Student: How can a nanobody grip a helical surface where greasy side chains lie among polar and charged ones, when burying the first kind risks stripping water from the rest? The target is a STAS (sulfate transporter/antisigma-factor antagonist) domain from Planctomycetaceae.

Target sequence: MIQTSYETEVEADTIVVGFREISRFYCDGLGQELQAELEREEFARCKHILVDCEQLHYANSQFVEVLLRLSRLCEEKEGRFALCCLQDFLQQVFQVTRLESRWPVYASRDAALTELNGS

Starting nanobody, numbered sequentially: QVQLQESGGGLVQAGESLRLSCAASGGTSSIVLMGWFRQAPGKEREFVASIIVSDGTTYAMDFVKGRFTISRDNSKNTLYLQMNSLKPEDTAVYYCAAVVVVSPDDLNSFRVYWGQGTQVTVSS

Here is the predicted structure of the unmutated complex.
Amino acid sequence: MIQTSYETEVEADTIVVGFREISRFYCDGLGQELQAELEREEFARCKHILVDCEQLHYANSQFVEVLLRLSRLCEEKEGRFALCCLQDFLQQVFQVTRLESRWPVYASRDAALTELNGS
Amino acid sequence: QVQLQESGGGLVQAGESLRLSCAASGGTSSIVLMGWFRQAPGKEREFVASIIVSDGTTYAMDFVKGRFTISRDNSKNTLYLQMNSLKPEDTAVYYCAAVVVVSPDDLNSFRVYWGQGTQVTVSS
Repeated sequence: MIQTSYETEVEADTIVVGFREISRFYCDGLGQELQAELEREEFARCKHILVDCEQLHYANSQFVEVLLRLSRLCEEKEGRFALCCLQDFLQQVFQVTRLESRWPVYASRDAALTELNGS
Repeated sequence: QVQLQESGGGLVQAGESLRLSCAASGGTSSIVLMGWFRQAPGKEREFVASIIVSDGTTYAMDFVKGRFTISRDNSKNTLYLQMNSLKPEDTAVYYCAAVVVVSPDDLNSFRVYWGQGTQVTVSS
């Protein structure tokens, strides 16, 4: 099990994915690796995914491919997908690439979890 | 395809100024956002300032606000960072970054290009 690029934790029905090392954004296969991790039985009851971006200073299109993959996982479980805590540069990347309208983005992790786990 | 070359770094004394340049070449018409990052020894690369190409809107982090000014010469495809009132804490390798959209119809398909970096050393 390799946890060098991300960490996962469970908060009620939501899997929270946080990235730990920025250099892994240039590595192929991260999305497939993360998807396989989240399909393990310990995550079977969770249908929502939150990507916590607090430690992400920049990203490339491989990051978007990861987000698309996770979004599809949520759709398959009839769950919700969101991001939180975009840092200043990445917010601007989302703005100029129009990703800000594609998925909900929350200012804080707590705000995101309240919305995702509420009904 | 986009290539970025930084220049203008060097050794200066605290309180002095430097102007960094970043010349962009290649497919520069697809650049939508440019910025400066810096990396001090033993630290993570950190965002400093940026400019949106389409309208010239700029942003700078609070730790450099009022001292550093980002600008761009559209005719030369050159990004600048004017650094005034330099402090020893500003010592770092400064990197130019450019965000390039591959297709105007698919803005999610973007890439970030980096320069090689230019060293700024501020002695007290």

Tutor: All the structures and outcomes here are model predictions, untested by experiment. The binder's CDR1 and CDR2 loops lie by the target helix running from D88 to T97, while CDR3 reaches toward N60, V64 and R98. Framework residues F37 and F47 help cover target F89. Each step edits the working design, the best one so far.

Student: What does L to R at position 33, in CDR1, do to complex formation?

Tutor: It is predicted to be strongly disfavoured, and no reliable pose emerges. Binder L33 rests against target F89, Q92, V93 and V96. That patch is mostly hydrophobic, so it probably cannot compensate for burying arginine's charge.

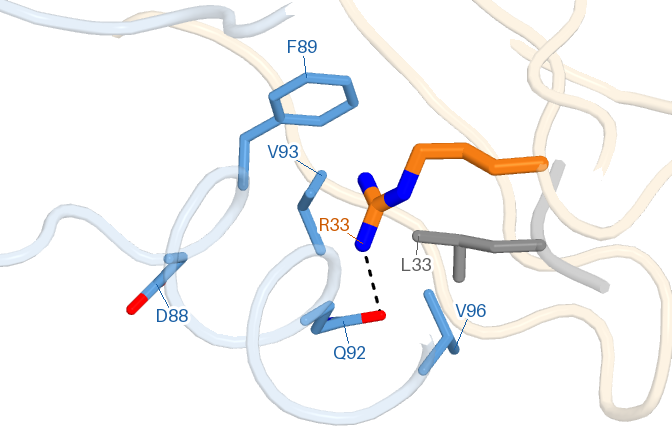
L to R at position 33 beside target F89, Q92, V93 and V96, with the old side chain gray, the new one orange and target residues blue. Only one of the repeated predictions is pictured each time, with dashes for its possible hydrogen bonds; the text follows the consensus of the predictions, so the two can differ.

Student: How is affinity affected by L to S at position 33, with L to V at 107 and N to L at 108 in CDR3?

Tutor: Predicted affinity decreases. V107 and L108 find hydrophobic company around target V64 and L68, but S33 trades leucine's broad contact for a hydrogen bond to target Q92. That trade may outweigh the gains, though the edits are not separated.

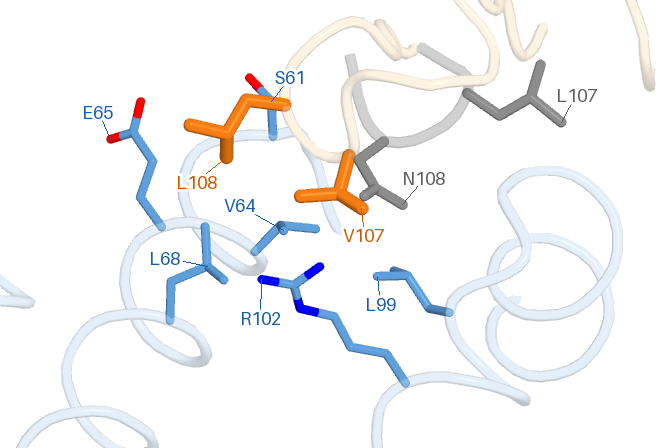
L to V at 107 and N to L at 108 near target V64, E65, L68 and L99, with the old binder overlaid on the new pose.

Student: What happens to binding with L to W at position 33, V to A at 99 and L to F at 107?

Tutor: It is severely impaired in the model, which finds no dependable pose. Tryptophan may crowd the space L33 fills, and alanine may fall short of target F89, which V99 in CDR3 touches. Neither guess can be disentangled from the effect of F107.

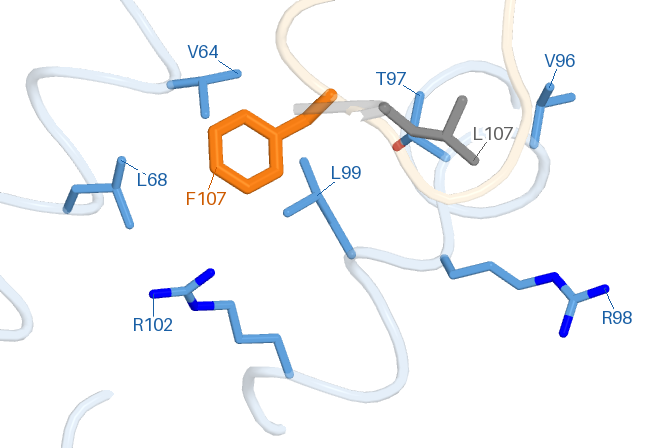
L to F at 107 near target V64, L68, R98 and L99.

Student: Does L to V at position 107 alone improve or worsen binding?

Tutor: Neither; it looks neutral in the prediction, so the starting design stays. The side chain moves from target R98 to V64, L99 and R102 without evident benefit. This suggests that the earlier loss involving V107 owed more to its companion edits.

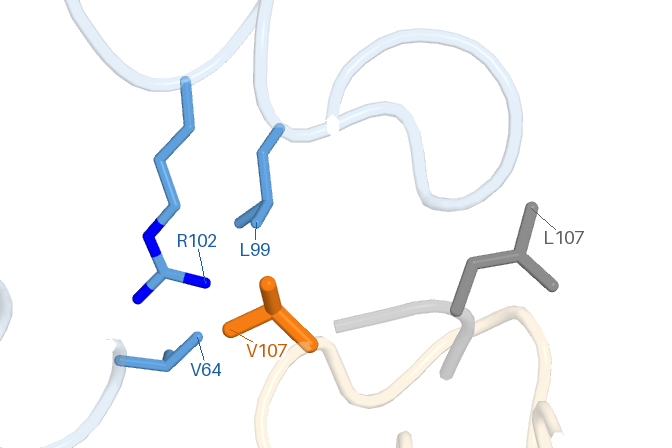
L to V at 107 beside target V64, L99 and R102, with the old binder overlaid on the new pose.

Student: How does complex formation respond to R to D at position 111, in CDR3?

Tutor: It is predicted to be favoured, and D111 enters the working design. Neither residue holds a steady contact with the target, so contacts do not explain the gain. Reversing the charge might alter the loop's conformation or its longer-range electrostatics.

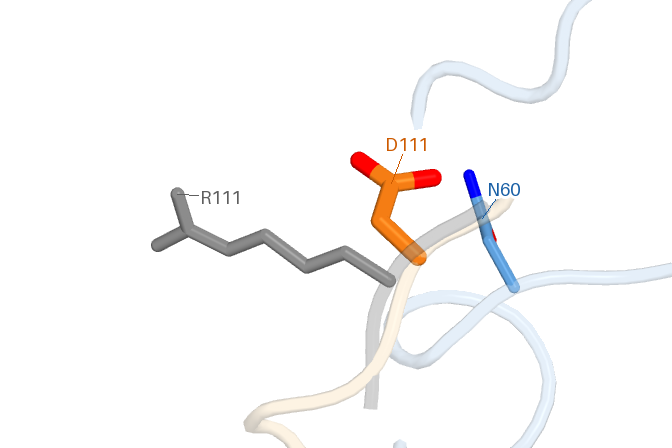
R to D at 111, with target N60.

Student: What is the effect on affinity of I to R at position 52 in CDR2, L to P at 107 and F to W at 110 in CDR3?

Tutor: Computed affinity increases, and all three are carried forward. R52 keeps isoleucine's contact with target V96 and adds a hydrogen bond to Q95. P107 stays against R102 but leaves L99, which leucine reaches in the preceding design. W110 loses phenylalanine's backbone hydrogen bond with target S61, yet extends its coverage of N60, V64, V93 and T97 to A59 and L99. Binder N108 also meets target L68. Broader burial may help, but the credit is shared.

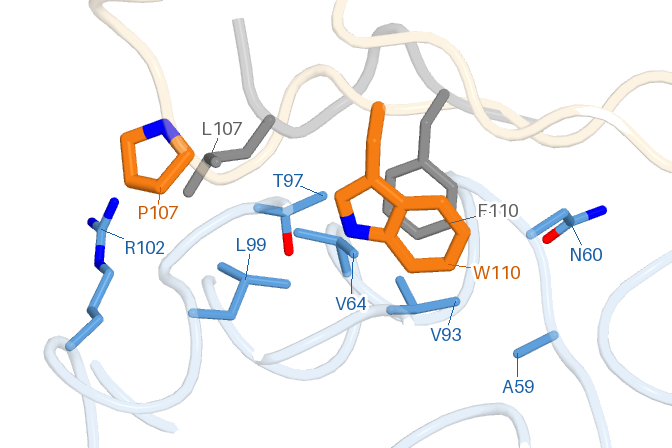
F to W at 110 and L to P at 107 among target A59, V64, V93, L99 and R102.

Student: What do R to M at position 52, Y to W at 59 in CDR2 and P to L at 107 do to binding?

Tutor: They impair it in the model. M52 and W59 preserve the nonpolar contacts but lose the hydrogen bonds to target Q95 and D88, respectively. L107 regains target L99, while binder N108 leaves L68. The missing polar partnerships are one plausible cost.

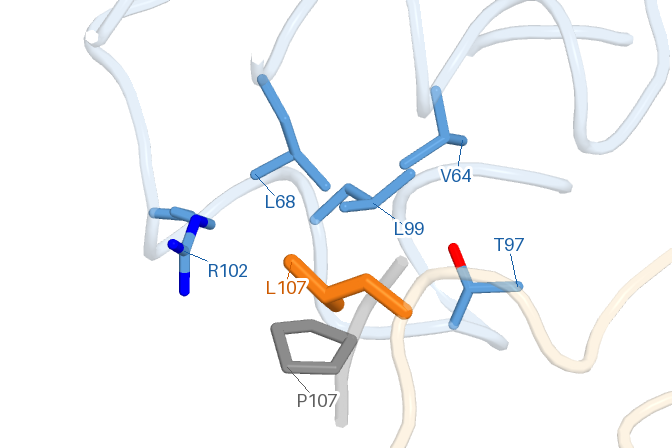
P to L at 107 near target V64, L99 and R102.

Student: Is binding better or worse with S to Y at position 50 in CDR2, P to Y at 107 and D to Q at 111?

Tutor: Much worse, as predicted. Serine only grazes target Q92, whereas Y50 hydrogen-bonds to it and touches F89. Y107 spreads over V64, L68, L99 and R102, and Q111 makes no lasting contact. However, binder L33 loses target V96. The bulky rings may disturb the existing fit, so extra contacts need not mean progress.

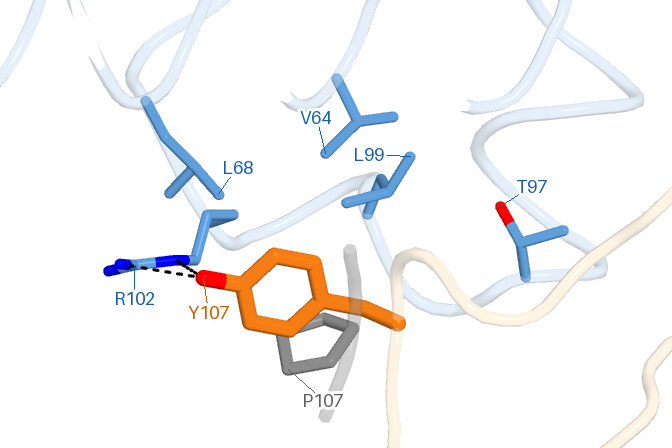
P to Y at 107 beside target V64, L68, L99 and R102.

Student: What would Y to R at position 59, P to N at 107 and W to K at 110 mean for complex formation?

Tutor: It is predicted to be heavily disfavoured. R59 forms a salt bridge with target D88, but N107 lets go of R102. K110 makes the backbone hydrogen bond with S61, yet retains only T97 from tryptophan's footprint. Losing hydrophobic cover over V64, V93 and L99 probably matters more than these polar gains.

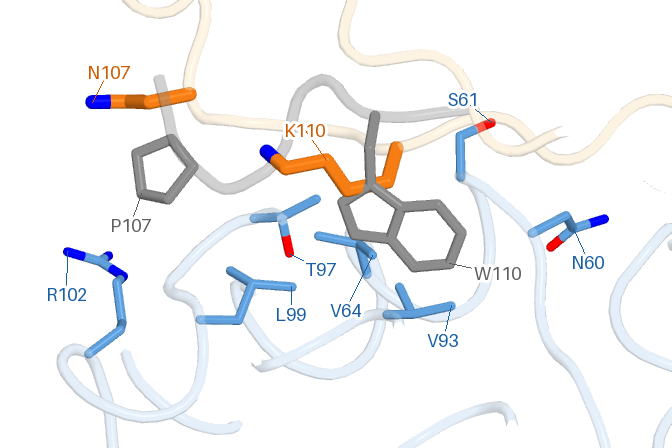
W to K at 110 and P to N at 107 near target S61, V64, T97 and R102.

Student: Where does affinity go with L to E at position 33, R to K at 52 and Y to L at 59?

Tutor: Predicted affinity falls steeply, with no trustworthy pose. E33 brings a charge toward target V93 and V96, as arginine did with the opposite sign. L59 also lacks a hydroxyl to offer D88, and K52 may not reproduce the bond to Q95. Any of these could contribute.

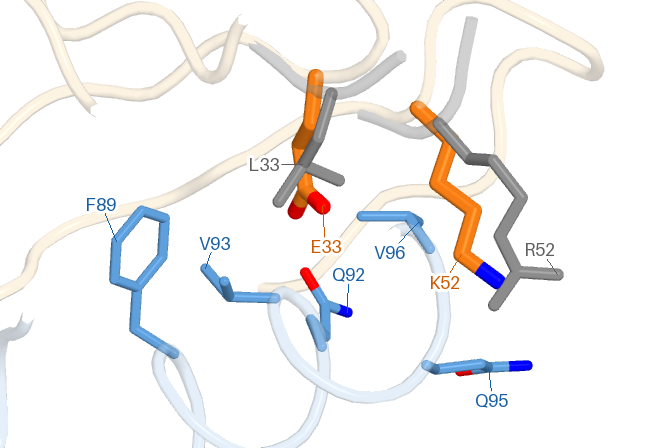
L to E at 33 and R to K at 52 near target Q92, V93, Q95 and V96.

Student: What becomes of binding with V to R at position 99, P to L at 104 and N to T at 108, all in CDR3?

Tutor: It is greatly impaired in the model, and the pose cannot be settled. Binder V99 nestles against target F89 and V93, an unpromising place for a long, charged side chain. P104 has no steady contact but could shape the loop, and replacing N108 may disturb its contact with target V64 and L68.

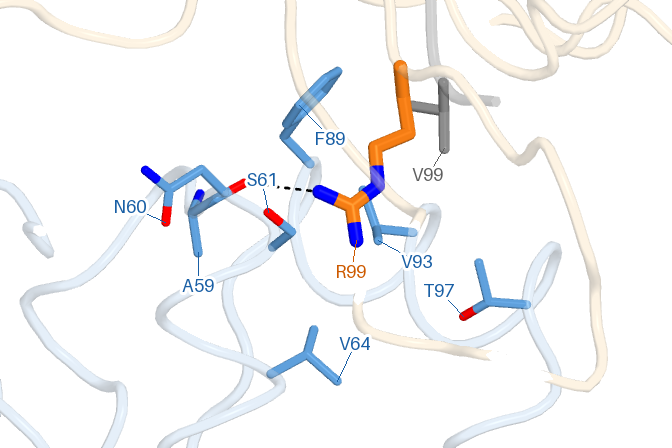
V to R at 99 near target V64, F89 and V93.

Student: Do L to F at position 33, R to I at 52 and Y to R at 59 help or hurt binding?

Tutor: They are predicted to hurt it badly. F33 touches target F89 and Q92 but abandons V93 and V96, so being hydrophobic may not suffice without the shape to match. I52 loses the hydrogen bond to Q95, and this time R59 does not engage D88 at all.

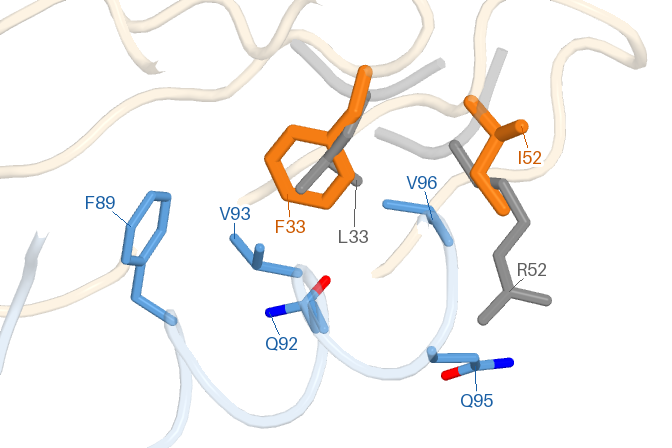
L to F at 33 and R to I at 52 beside target F89, Q92, Q95 and V96.

Student: How does complex formation fare with R to P at position 52, Y to K at 59 and V to K at 99?

Tutor: It is predicted to be strongly disfavoured, leaving no credible pose. K99 again directs a charge toward target F89 and V93. Proline could distort CDR2, and K59 removes the ring lying against D88 and Q92, so the blame cannot be assigned.

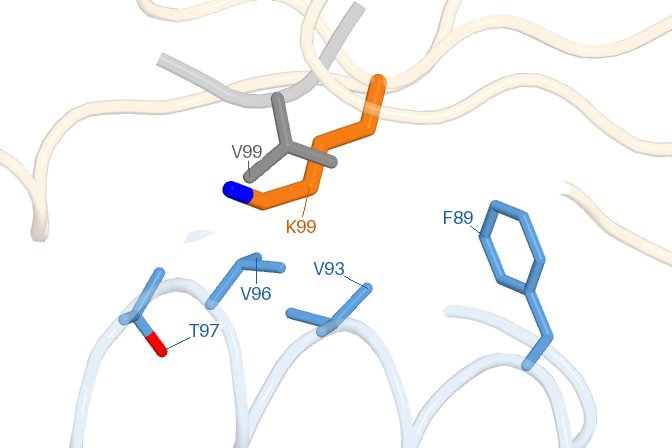
V to K at 99 near target F89, V93, V96 and T97.

Student: What happens to affinity with L to V at position 33, S to G at 50 and P to S at 107?

Tutor: Modelled affinity drops sharply. V33 touches target F89 and V96 but misses Q92 and V93, and G50 offers no steady contact. S107 meets L99 and hydrogen-bonds to R102, while binder Y59 loses its bond to D88. The smaller residues at 33 and 50 may leave the interface underfilled.

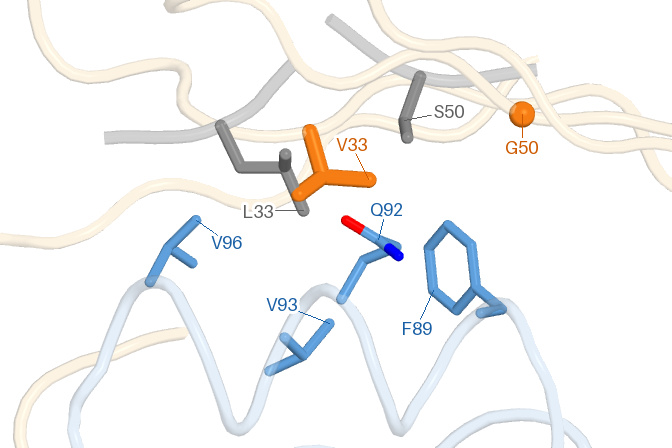
L to V at 33 and S to G at 50 beside target F89, Q92, V93 and V96.

Student: What do S to T at position 50, W to I at 110 and V to F at 112 in CDR3 do to binding?

Tutor: They enhance it in the model, and all three join the working design. T50 reaches target F89. I110 keeps V64, T97 and L99 but relinquishes A59, N60 and V93. F112 takes over those residues and adds S61 and F89, whereas valine merely brushed A59. Binder V101 also gains target T97, and P107 replaces N108 against L68. A branched side chain and a ring seem to share this surface well, though no edit is isolated.

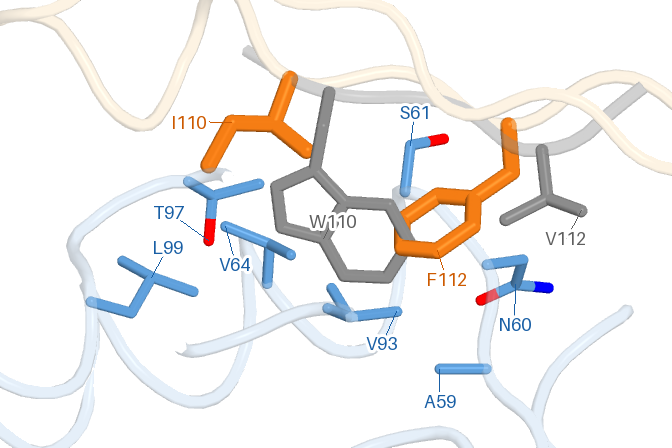
W to I at 110 and V to F at 112 among target A59, N60, V64, V93 and L99.

Student: Does binding improve or worsen with V to I at position 32 in CDR1, N to H at 108 and F to V at 112?

Tutor: The prediction is far worse, and the pose shifts. I32 keeps the contact with target V96, and H108 gains hydrogen bonds to R102 and the T97 backbone. But V112 hardly reaches even A59, and binder P107 leaves target L68 and L99. With the smaller I110 in place, the ring at 112 may be hard to spare.

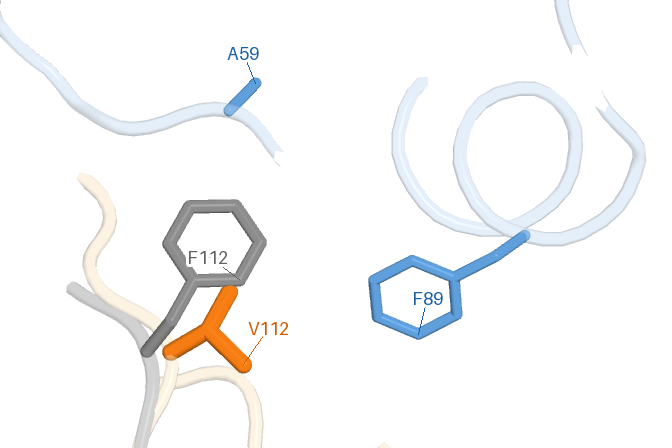
F to V at 112 near target A59 and F89, with the old binder overlaid on the new pose.

Student: What do D to S at position 55 in CDR2, I to F at 110 and F to M at 112 imply for complex formation?

Tutor: It is predicted to be disfavoured, again with a shifted pose. Position 55 has no steady contact either way. F110 reclaims target A59, N60 and V93 and makes the backbone bond with S61, while M112 lies against Y58 and F89. Binder V101 loses T97, and P107 loses L68 and L99. The ring appears better placed at 112 than at 110.

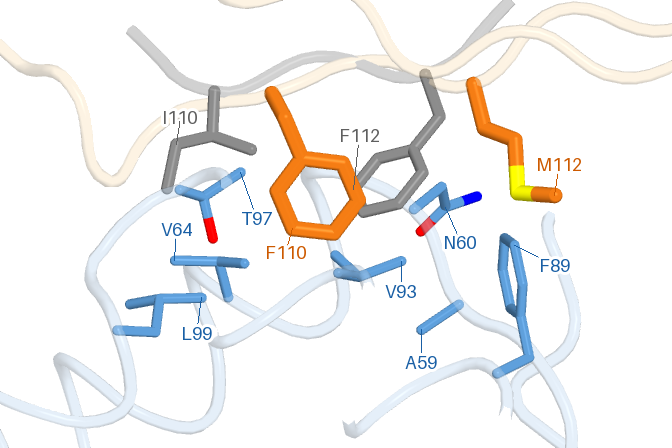
I to F at 110 and F to M at 112 among target A59, V64, F89 and V93.

Student: How is affinity affected by R to S at position 52, V to L at 101 in CDR3 and D to S at 111?

Tutor: There is no discernible effect on predicted affinity, so the working design stands. S52 loses the hydrogen bond to target Q95 and only skims V96. L101 loosens the contact with T97, and position 111 remains marginal beside S61. Unless the edits offset one another, the Q95 bond is dispensable here, which cautions against blaming earlier losses on it.

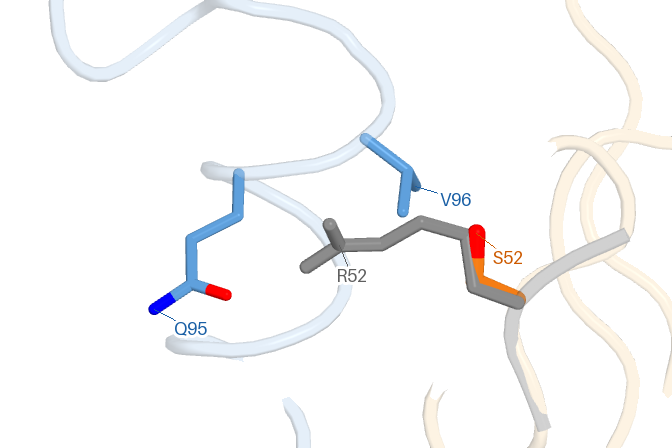
R to S at 52 beside target Q95 and V96.

Student: Which design comes out best overall?

Tutor: The one carrying T50, R52, P107, I110, D111 and F112. It is predicted to bind far better than the start, with a confidently modelled interface.

Final sequence: QVQLQESGGGLVQAGESLRLSCAASGGTSSIVLMGWFRQAPGKEREFVATIRVSDGTTYAMDFVKGRFTISRDNSKNTLYLQMNSLKPEDTAVYYCAAVVVVSPDDPNSIDFYWGQGTQVTVSS

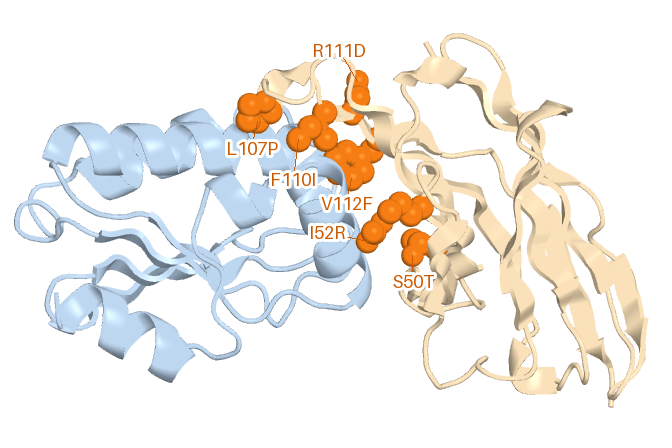
The final complex, with the target pale blue, the binder pale orange and side chains that differ from the start shown as orange spheres.

Student: So what does this target want from a binder?

Tutor: The predictions favour closely fitted hydrophobic cover. That means leucine at binder position 33 against target V93 and V96, phenylalanine at 112 spanning A59 to S61, F89 and V93, and isoleucine at 110 against V64, T97 and L99. Around these, V32 meets target V96, P107 meets L68, L99 and R102, and compact T50 joins F37 and F47 over F89. Tyrosine at 59 supplies both a ring and a hydrogen bond to target D88, while position 52 seems more forgiving. Aspartate is preferred to arginine at 111, for reasons the contacts do not reveal.

The predictions argue against charge at binder positions 33, 99 and 110, against resizing L33, and against giving up hydrophobic fit for an extra hydrogen bond or salt bridge. Most of this comes from combined edits, so it is firmer for the groupings than for any single residue.